Engineer: One helical leucine of the target, a DUF7768 domain-containing protein, sits where this nanobody's framework, CDR2 and CDR3 converge.

The target sequence is MLIYVAHPYNNEEKNKREVEEIIKTLVTNNPEHTFLSPIHTFGFMYDFVENYAQGINMCFNLLSICDRLILCGDWENSKGCKLEKGFAELRGIPTSIYDGGGIIN

The starting nanobody is QVQLVESGGGLVQAGGSLKVSCAASGRLDSDTNLAWFRQAPGKEREFVSGILWGDIPVYADSVKGRFTISRDNTKNTVSLQMDSLKPEDTAVYYCAAFSDTGKPSSGRNYFDYWGQGTQVTVSS

Here is the predicted structure of the unmutated complex.
């Protein structure tokens, strides 16, 4: 499966590094799956986009081709993560919360 | 508690336009997501359009460019302007609502509230 890994960003390096460690764990425990980080794909664009809707729509385009969404970190307090969750629910993309063990069925 | 009531359905010729509206009774928080689904006879219910919190519109590929979703918070309504209608758009259109703080879905559309539906019929 191609799996979208959502995490709060706020242009903070610590968030980017947290996602790196999560994806290393996920790859180790699920070698048959591929994990996509929107932070690592579009994070460098954080200060370039003047319209929040433009930035989130780019993420929606990536999520639309994924088989699953995984919510990580303090996602409940992240506007971006909540919009990604809402998009996944509209499109019927299965969603789960990262539990630290990283076994995907 | 929220009740959703659809209106504005009807019969229209192919190429025509129709506007369906959904009125909510009760309070919709700004973090409530609203959506339109449709179901044609013998088919599964399918996503048409949604408006996420922060007024971010989302469209199914089959309606993009033809349909426009809008939200009026002062009237507590969401509307779907449907232009360039095709016979394939014939369905019962349902309004639905869900919270962005709700439990993640396991791959089935689960929404907190559903309307009764309004029939849209597009004749060739």
């Amino acid at each position: 499966m191609l799996i979208y890994v959502a995490h709060p960003y706020n242009n903070e390096e610590k968030n980017k590094r947290e996602v790196e460690e999560i994806i290393k764990t996920l790859v180790t425990n699920n070698p048959e799956h591929t994990f996509l980080s929107p932070i690592h794909t579009f994070g460098f664009m954080y200060d370039f986009v003047e319209n929040y809707a433009q930035g989130i729509n780019m993420c929606f385009n990536l999520l639309s081709i994924c088989d699953r969404l995984i919510l990580c970190g303090d996602w409940e307090n992240s506007k971006g993560c909540k919009l990604e969750k809402g998009f996944a629910e509209l499109r019927g993309i299965p969603t789960s919360i990262y539990d630290g063990g990283g076994i995907i069925n | 508690q929220v009740q959703l009531v659809e209106s504005g359905g009807g019969l229209v010729q192919a190429g025509g336009s129709l506007k369906v509206s959904c009125a909510a009774s009760g309070r919709l928080d700004s973090d409530t997501n609203l959506a339109w689904f449709r179901q044609a006879p013998g088919k599964e219910r399918e996503f048409v359009s949604g408006i996420l919190w922060g007024d971010i519109p989302v469209y199914a590929d089959s309606v993009k460019g033809r349909f426009t979703i809008s939200r009026d918070n002062t009237k507590n309504t969401v509307s779907l302007q449907m232009d360039s209608l095709k016979p394939e758009d014939t369905a019962v259109y349902y309004c639905a609502a869900f919270s962005d703080t709700g439990k993640p879905s396991s791959g089935r559309n689960y929404f907190d509230y559903w309307g009764q539906g309004t029939q849209v019929t597009v004749s060739s």

Analyst: That is target L90. Every structure here is computed, and every binding outcome is inferred from those models rather than measured. Each round modifies the parent, the best design so far, and only improvements carry forward.

Engineer: Binder D100, in CDR3, rests against target K82. What does D100W do to complex formation?

Analyst: It is predicted to be strongly disfavoured. No reliable binding arrangement emerges, possibly because tryptophan is too bulky beside the helix.

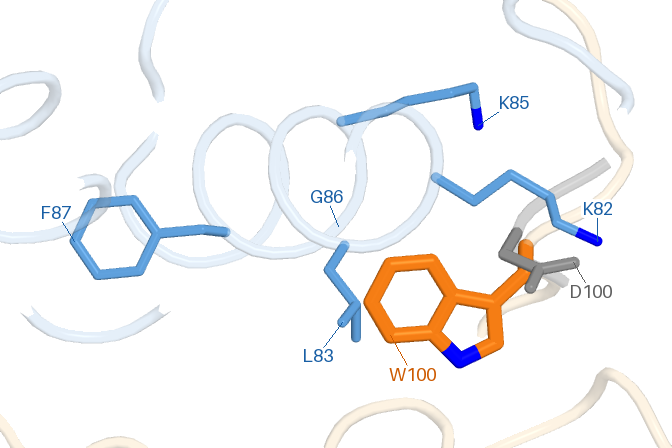
D100W is shown near target K82, L83 and K85, with the old side chain gray, the new one orange and target residues blue. These views use one predicted model apiece and draw its polar contacts as dashes; only those that persist from model to model count as bonds in the text.

Engineer: D100 meets target K82, while binder N109, also in CDR3, grazes target E89, L90 and G92. How does D100S+N109Y change affinity?

Analyst: It is predicted to rise, making this the parent. S100 and Y109 keep those contacts, while binder T101 gains target K82 and binder F111 gains target E89. The loop may settle better, though this round cannot apportion credit.

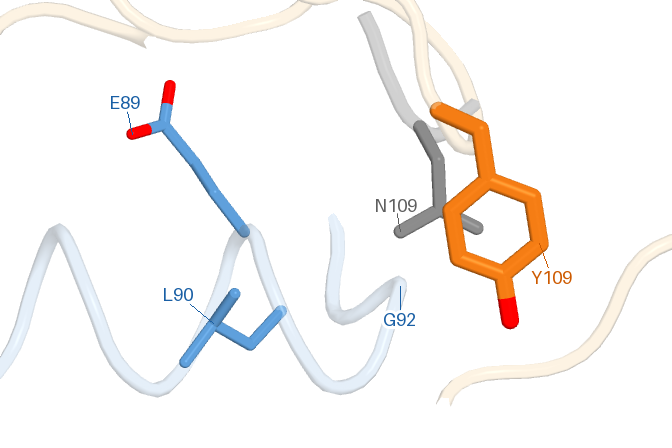
N109Y is shown with target E89, L90 and G92.

Engineer: CDR3's S105 lightly touches target E89 and T95. How would S105R change engagement?

Analyst: Predicted engagement stays about the same. Arginine makes a salt bridge and backbone hydrogen bond with target E89, but approaches the positive K85, and binder T101 loses target K82. These effects may cancel.

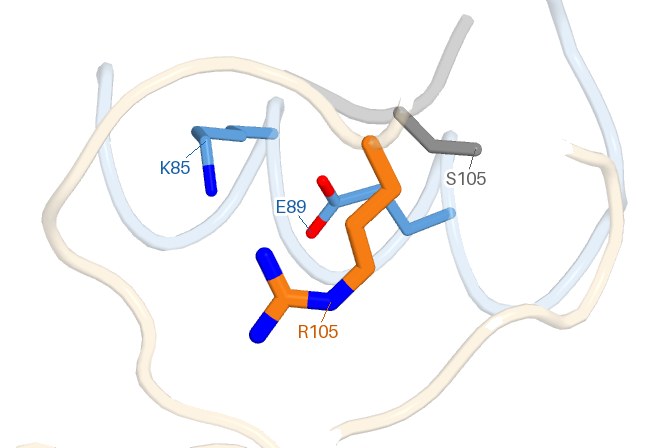
S105R is shown with target K85 and E89.

Engineer: CDR2's G54 has no stable contact, and CDR3's G102 brushes target W75 and K85. Does G54E+G102S improve complementarity?

Analyst: No, modelled binding is essentially unchanged. E54 reaches target K79, and S102 makes a backbone hydrogen bond with target K85. These gains perhaps only repay the cost of displacing water.

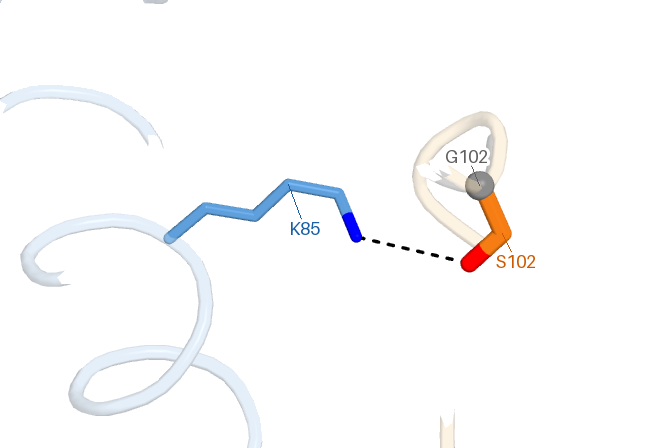
G102S is shown with target K85.

Engineer: Binder S100 lies against target K82. Give me a call on S100Q: keep, cut or indifferent?

Analyst: Cut; predicted binding worsens. Glutamine still touches K82, but binder T101 and F111 lose target K82 and E89 respectively. The longer side chain may displace the loop.

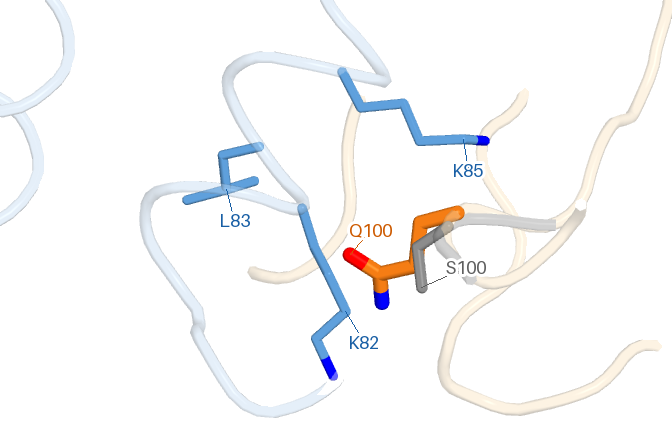
S100Q is shown with target K82, L83 and K85.

Engineer: In CDR2, G50 grazes target L90, and L52 nestles among target F60, L83, G86, F87 and L90. With G50F+L52W, is binding predicted to drop?

Analyst: Yes, sharply, and the model finds no convincing complex. Two added aromatics probably overfill this patch, though either could be responsible.

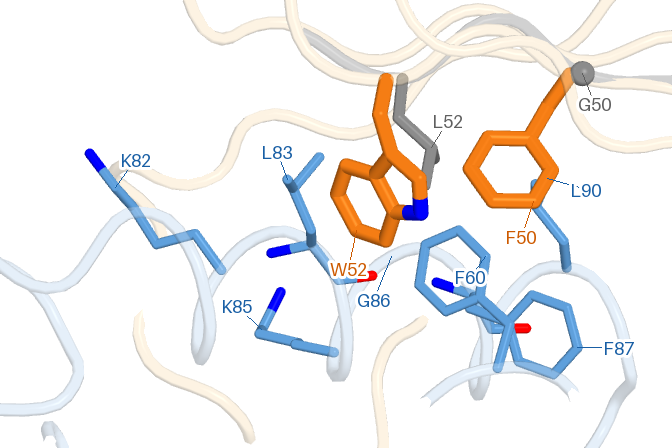
G50F+L52W is overlaid on the parent's pose near target F60, L83, F87 and L90.

Engineer: CDR1's A35 skims target L90, and CDR3's F98 covers target G86, E89 and L90. Predict the effect of A35R+F98D on complex formation.

Analyst: It is expected to be heavily disfavoured, with no dependable placement of the binder. Removing an aromatic ring and putting two charges beside a leucine likely spoils the hydrophobic fit.

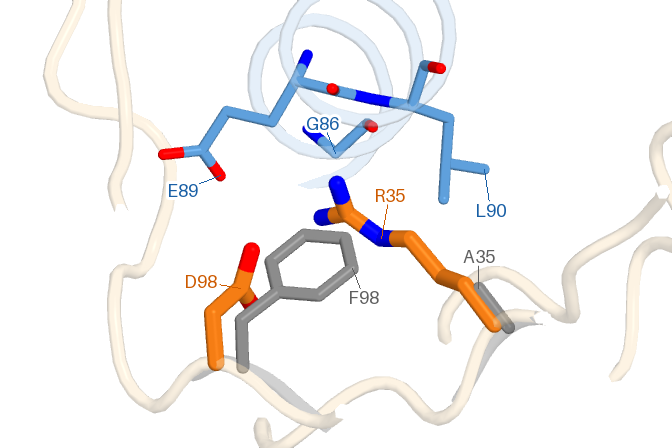
A35R+F98D is overlaid on the parent's pose near target G86, E89 and L90.

Engineer: CDR3's S99 has a backbone hydrogen bond with target K85, and S100 touches target K82. How does S99A+S100H change affinity?

Analyst: The prediction is lower affinity. The hydrogen bond disappears, although H100 retains K82. Binder T101 loses K82, and binder F111 shifts from target E89 to L90. Histidine's bulk may move the loop, but alanine could contribute too.

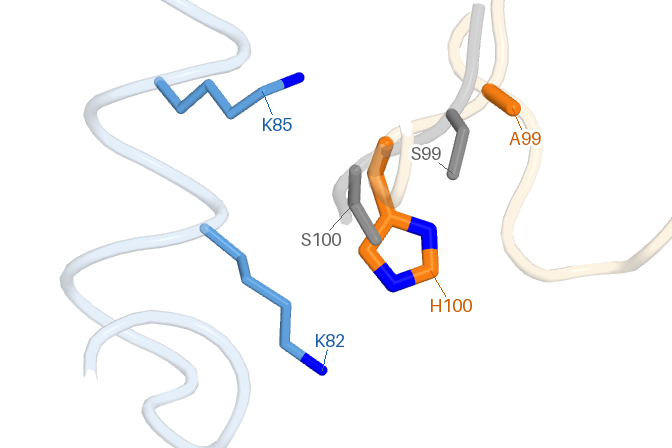
S99A+S100H is shown with target K82 and K85.

Engineer: CDR1's D31 has no lasting contact, and binder G50 just reaches target L90. How would D31E+G50A change engagement?

Analyst: It is predicted to weaken. E31 forms a salt bridge with target K82, binder A50 and F37 meet target L90, and binder I56 meets the target's own I56. However, binder L52 loses target G86, and binder T101 loses K82. The additions may shift the existing fit.

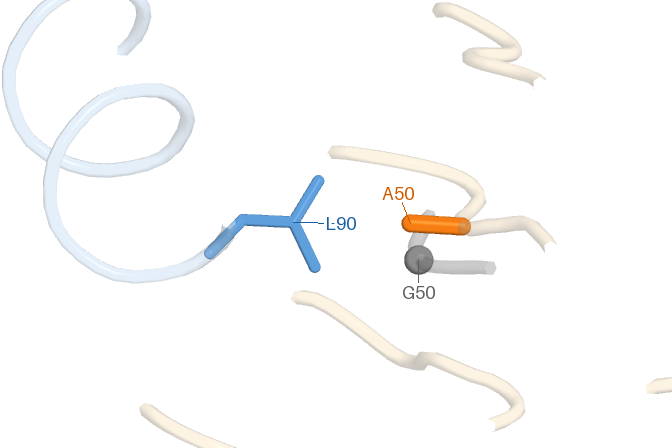
G50A is shown with target L90.

Engineer: CDR2's W53 leans on target K79 and K82. Does W53I improve complementarity?

Analyst: Yes, predicted binding improves, and this becomes the parent. Isoleucine keeps K82 and trades K79 for target L83, while binder D31 gains a salt bridge with K82. A compact hydrophobic side chain may sit better against the helix.

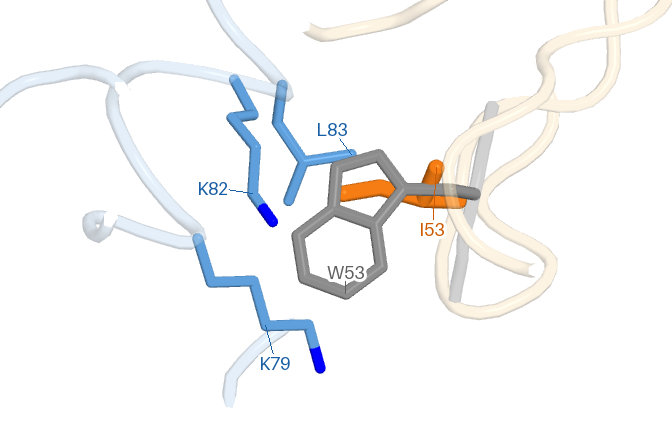
W53I is shown with target K79, K82 and L83.

Engineer: CDR3's K103 has only a glancing contact with target K85. Keep, cut or indifferent on K103R?

Analyst: Indifferent; computed binding is flat. Arginine finds no consistent partner, suggesting that this side chain contributes little.

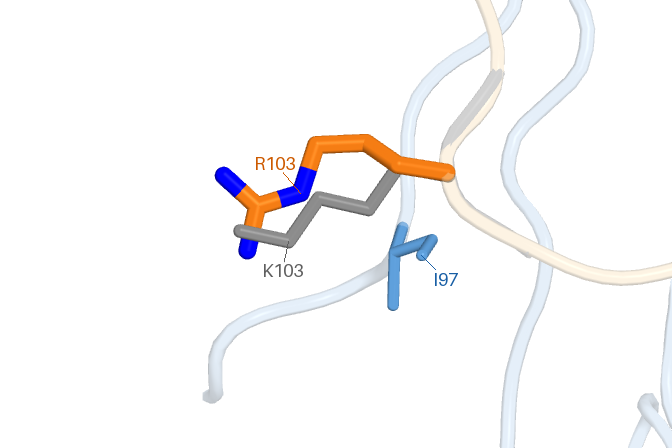
K103R is shown with target I97.

Engineer: CDR2's V58 sits against target F87 and L90. Assuming V58I, is binding predicted to drop?

Analyst: Yes, it is predicted to drop. Isoleucine keeps both and adds target F60, while binder R108 and Y109 reach target G92. These contacts do not explain the decline.

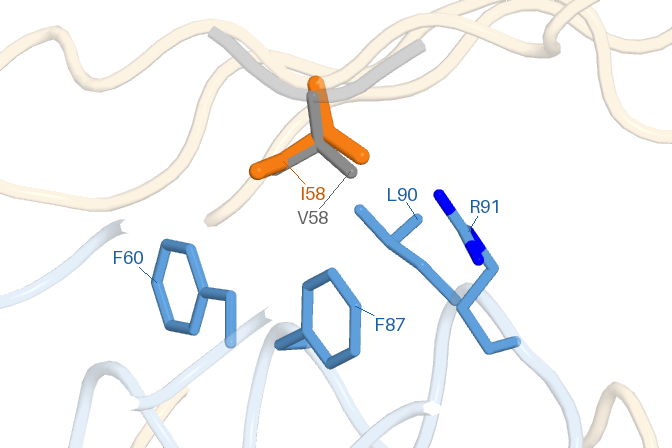
V58I is shown with target F60, F87, L90 and R91.

Engineer: Binder V58 meets target F87 and L90, while CDR3's P104 lies on target K85 and strand residues T95, S96 and I97. What does V58W+P104Y do to complex formation?

Analyst: It is predicted to be strongly disfavoured. No trustworthy arrangement remains. Large rings may crowd either patch, and losing proline may loosen the loop.

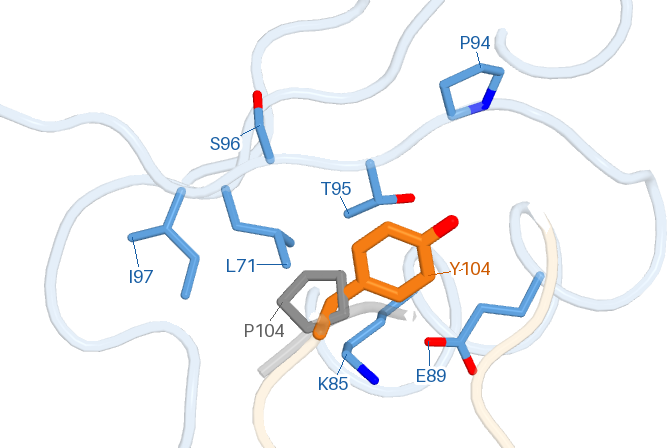
P104Y is shown with target K85, T95, S96 and I97.

Engineer: With binder V58 on target F87 and L90, and binder S100 on target K82, how does V58I+S100A change affinity?

Analyst: Predicted affinity is about level, so the parent stays. I58 adds target F60 as binder L52 loses it, and A100 retains K82. Since V58I alone fares worse, the small alanine appears to compensate.

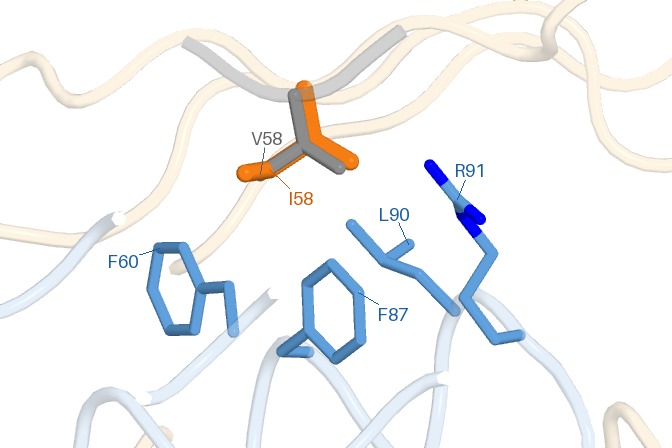
V58I is shown beside target F60, F87, L90 and R91.

Engineer: Binder S100 contacts target K82. How would restoring aspartate, S100D, change engagement?

Analyst: Modelled engagement weakens. Aspartate forms a salt bridge with K82, but binder D31 loses its own, and binder S99 loses its hydrogen bond with target K85. The acids may compete for one lysine.

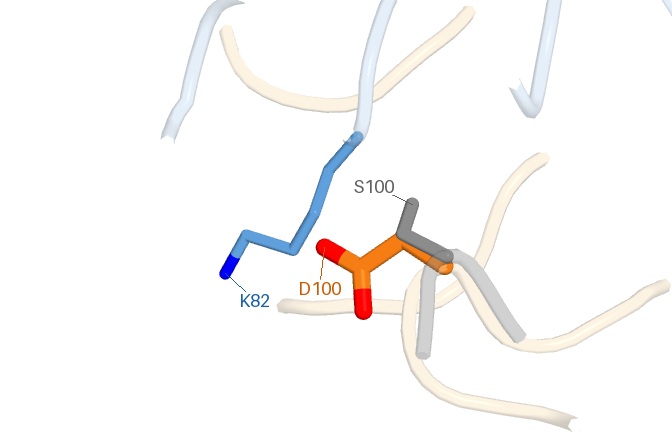
S100D is shown with target K82.

Engineer: Binder L52 touches target F60, L83, G86, F87 and L90, and binder P104 spans target K85 and T95 through I97. Does L52M+P104T improve complementarity?

Analyst: No, predicted binding is far worse. Methionine keeps leucine's partners, but threonine loses K85 and S96. Binder S105 gains a backbone hydrogen bond with target T95, while binder S99 loses its bond with K85. CDR3 may be rearranging, though methionine cannot be cleared.

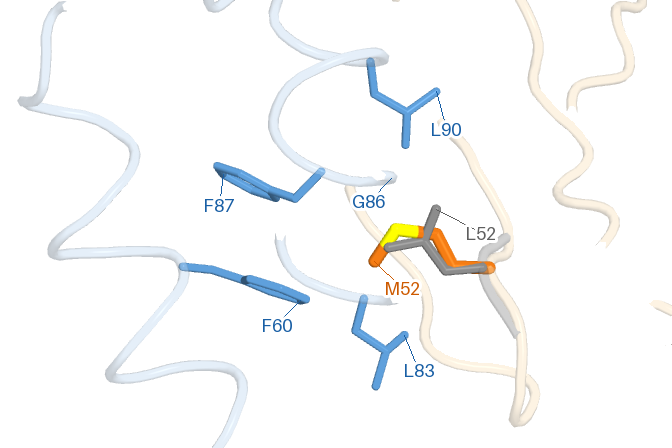
L52M is shown with target F60, L83, G86, F87 and L90.

Engineer: Binder V58 rests on target F87 and L90. What is your call on V58P?

Analyst: Cut; expected binding worsens greatly, and the binder has no credible placement. Proline restricts the backbone and removes its amide hydrogen, which may distort this stretch of CDR2.

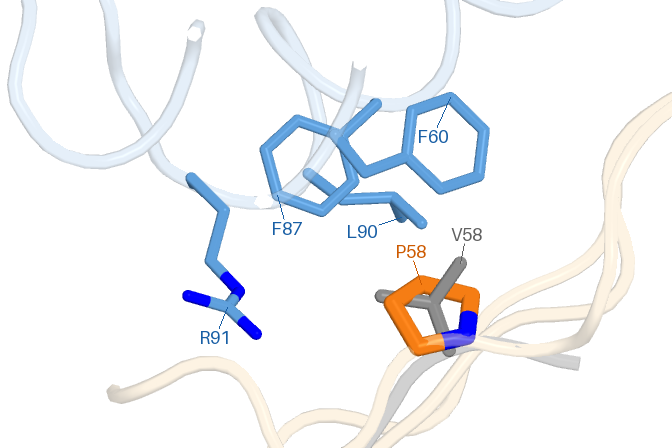
V58P is overlaid on the parent's pose near target F60, F87, L90 and R91.

Engineer: CDR3's F111 touches target E89. With F111S, is binding predicted to drop?

Analyst: No, it is predicted to stay roughly level. Serine has no steady contact, and binder F98 and P104 lose target G86 and K85 respectively. Binder S105 now lies against E89, perhaps compensating.

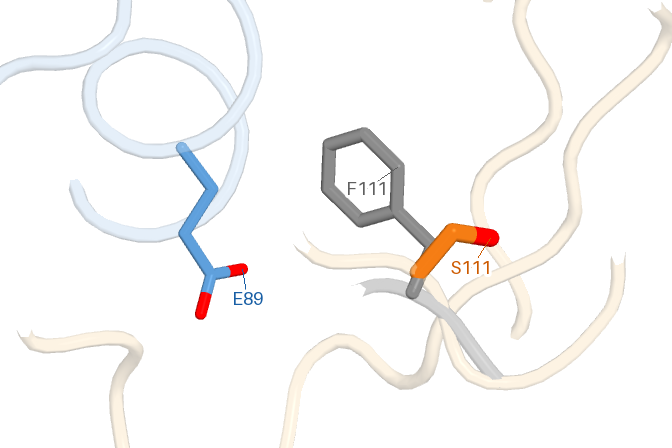
F111S is shown with target E89.

Engineer: Which design is best overall?

Analyst: The one carrying W53I+D100S+N109Y, predicted to bind far better than the start, with a confidently modelled interface.

Its sequence is QVQLVESGGGLVQAGGSLKVSCAASGRLDSDTNLAWFRQAPGKEREFVSGILIGDIPVYADSVKGRFTISRDNTKNTVSLQMDSLKPEDTAVYYCAAFSSTGKPSSGRYYFDYWGQGTQVTVSS

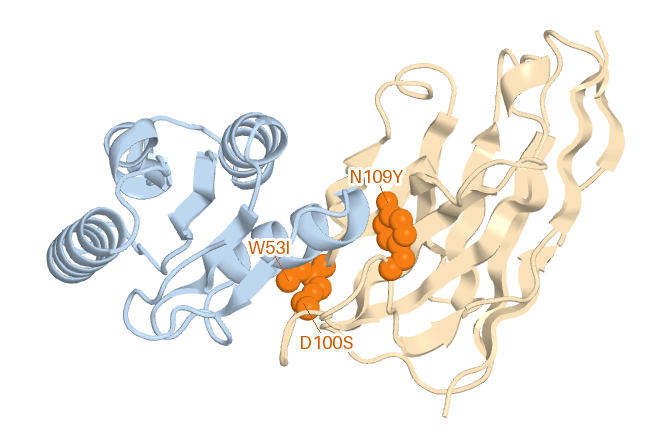
The final complex shows the target in pale blue and the binder in pale orange, with binder I53, S100 and Y109 as orange spheres.

Engineer: What does this target want from a binder?

Analyst: The predictions favour a snug hydrophobic surface over target F60, L83, F87 and L90, supplied by binder F47, L52, I53, I56, V58 and F98. Isoleucine suits position 53 better than tryptophan, and valine suits 58 better than isoleucine or proline. Binder P104 covers the neighbouring strand. Keeping L52, F98 and P104 looks prudent, although each is replaced only alongside another substitution.

Around that patch, target K82 pairs with binder D31, and backbone hydrogen bonds link binder Y59, S99, G102 and S105 to target R91, K85, E76 and E89 respectively. Binder position 100 favours something small and uncharged, serine or perhaps alanine, while 103 and 111 tolerate the substitutions tried.

The models argue against bulk or an acid at 100, and against combinations that bring large rings or charges into the hydrophobic patch. They favour preserving the existing fit over simply adding contacts.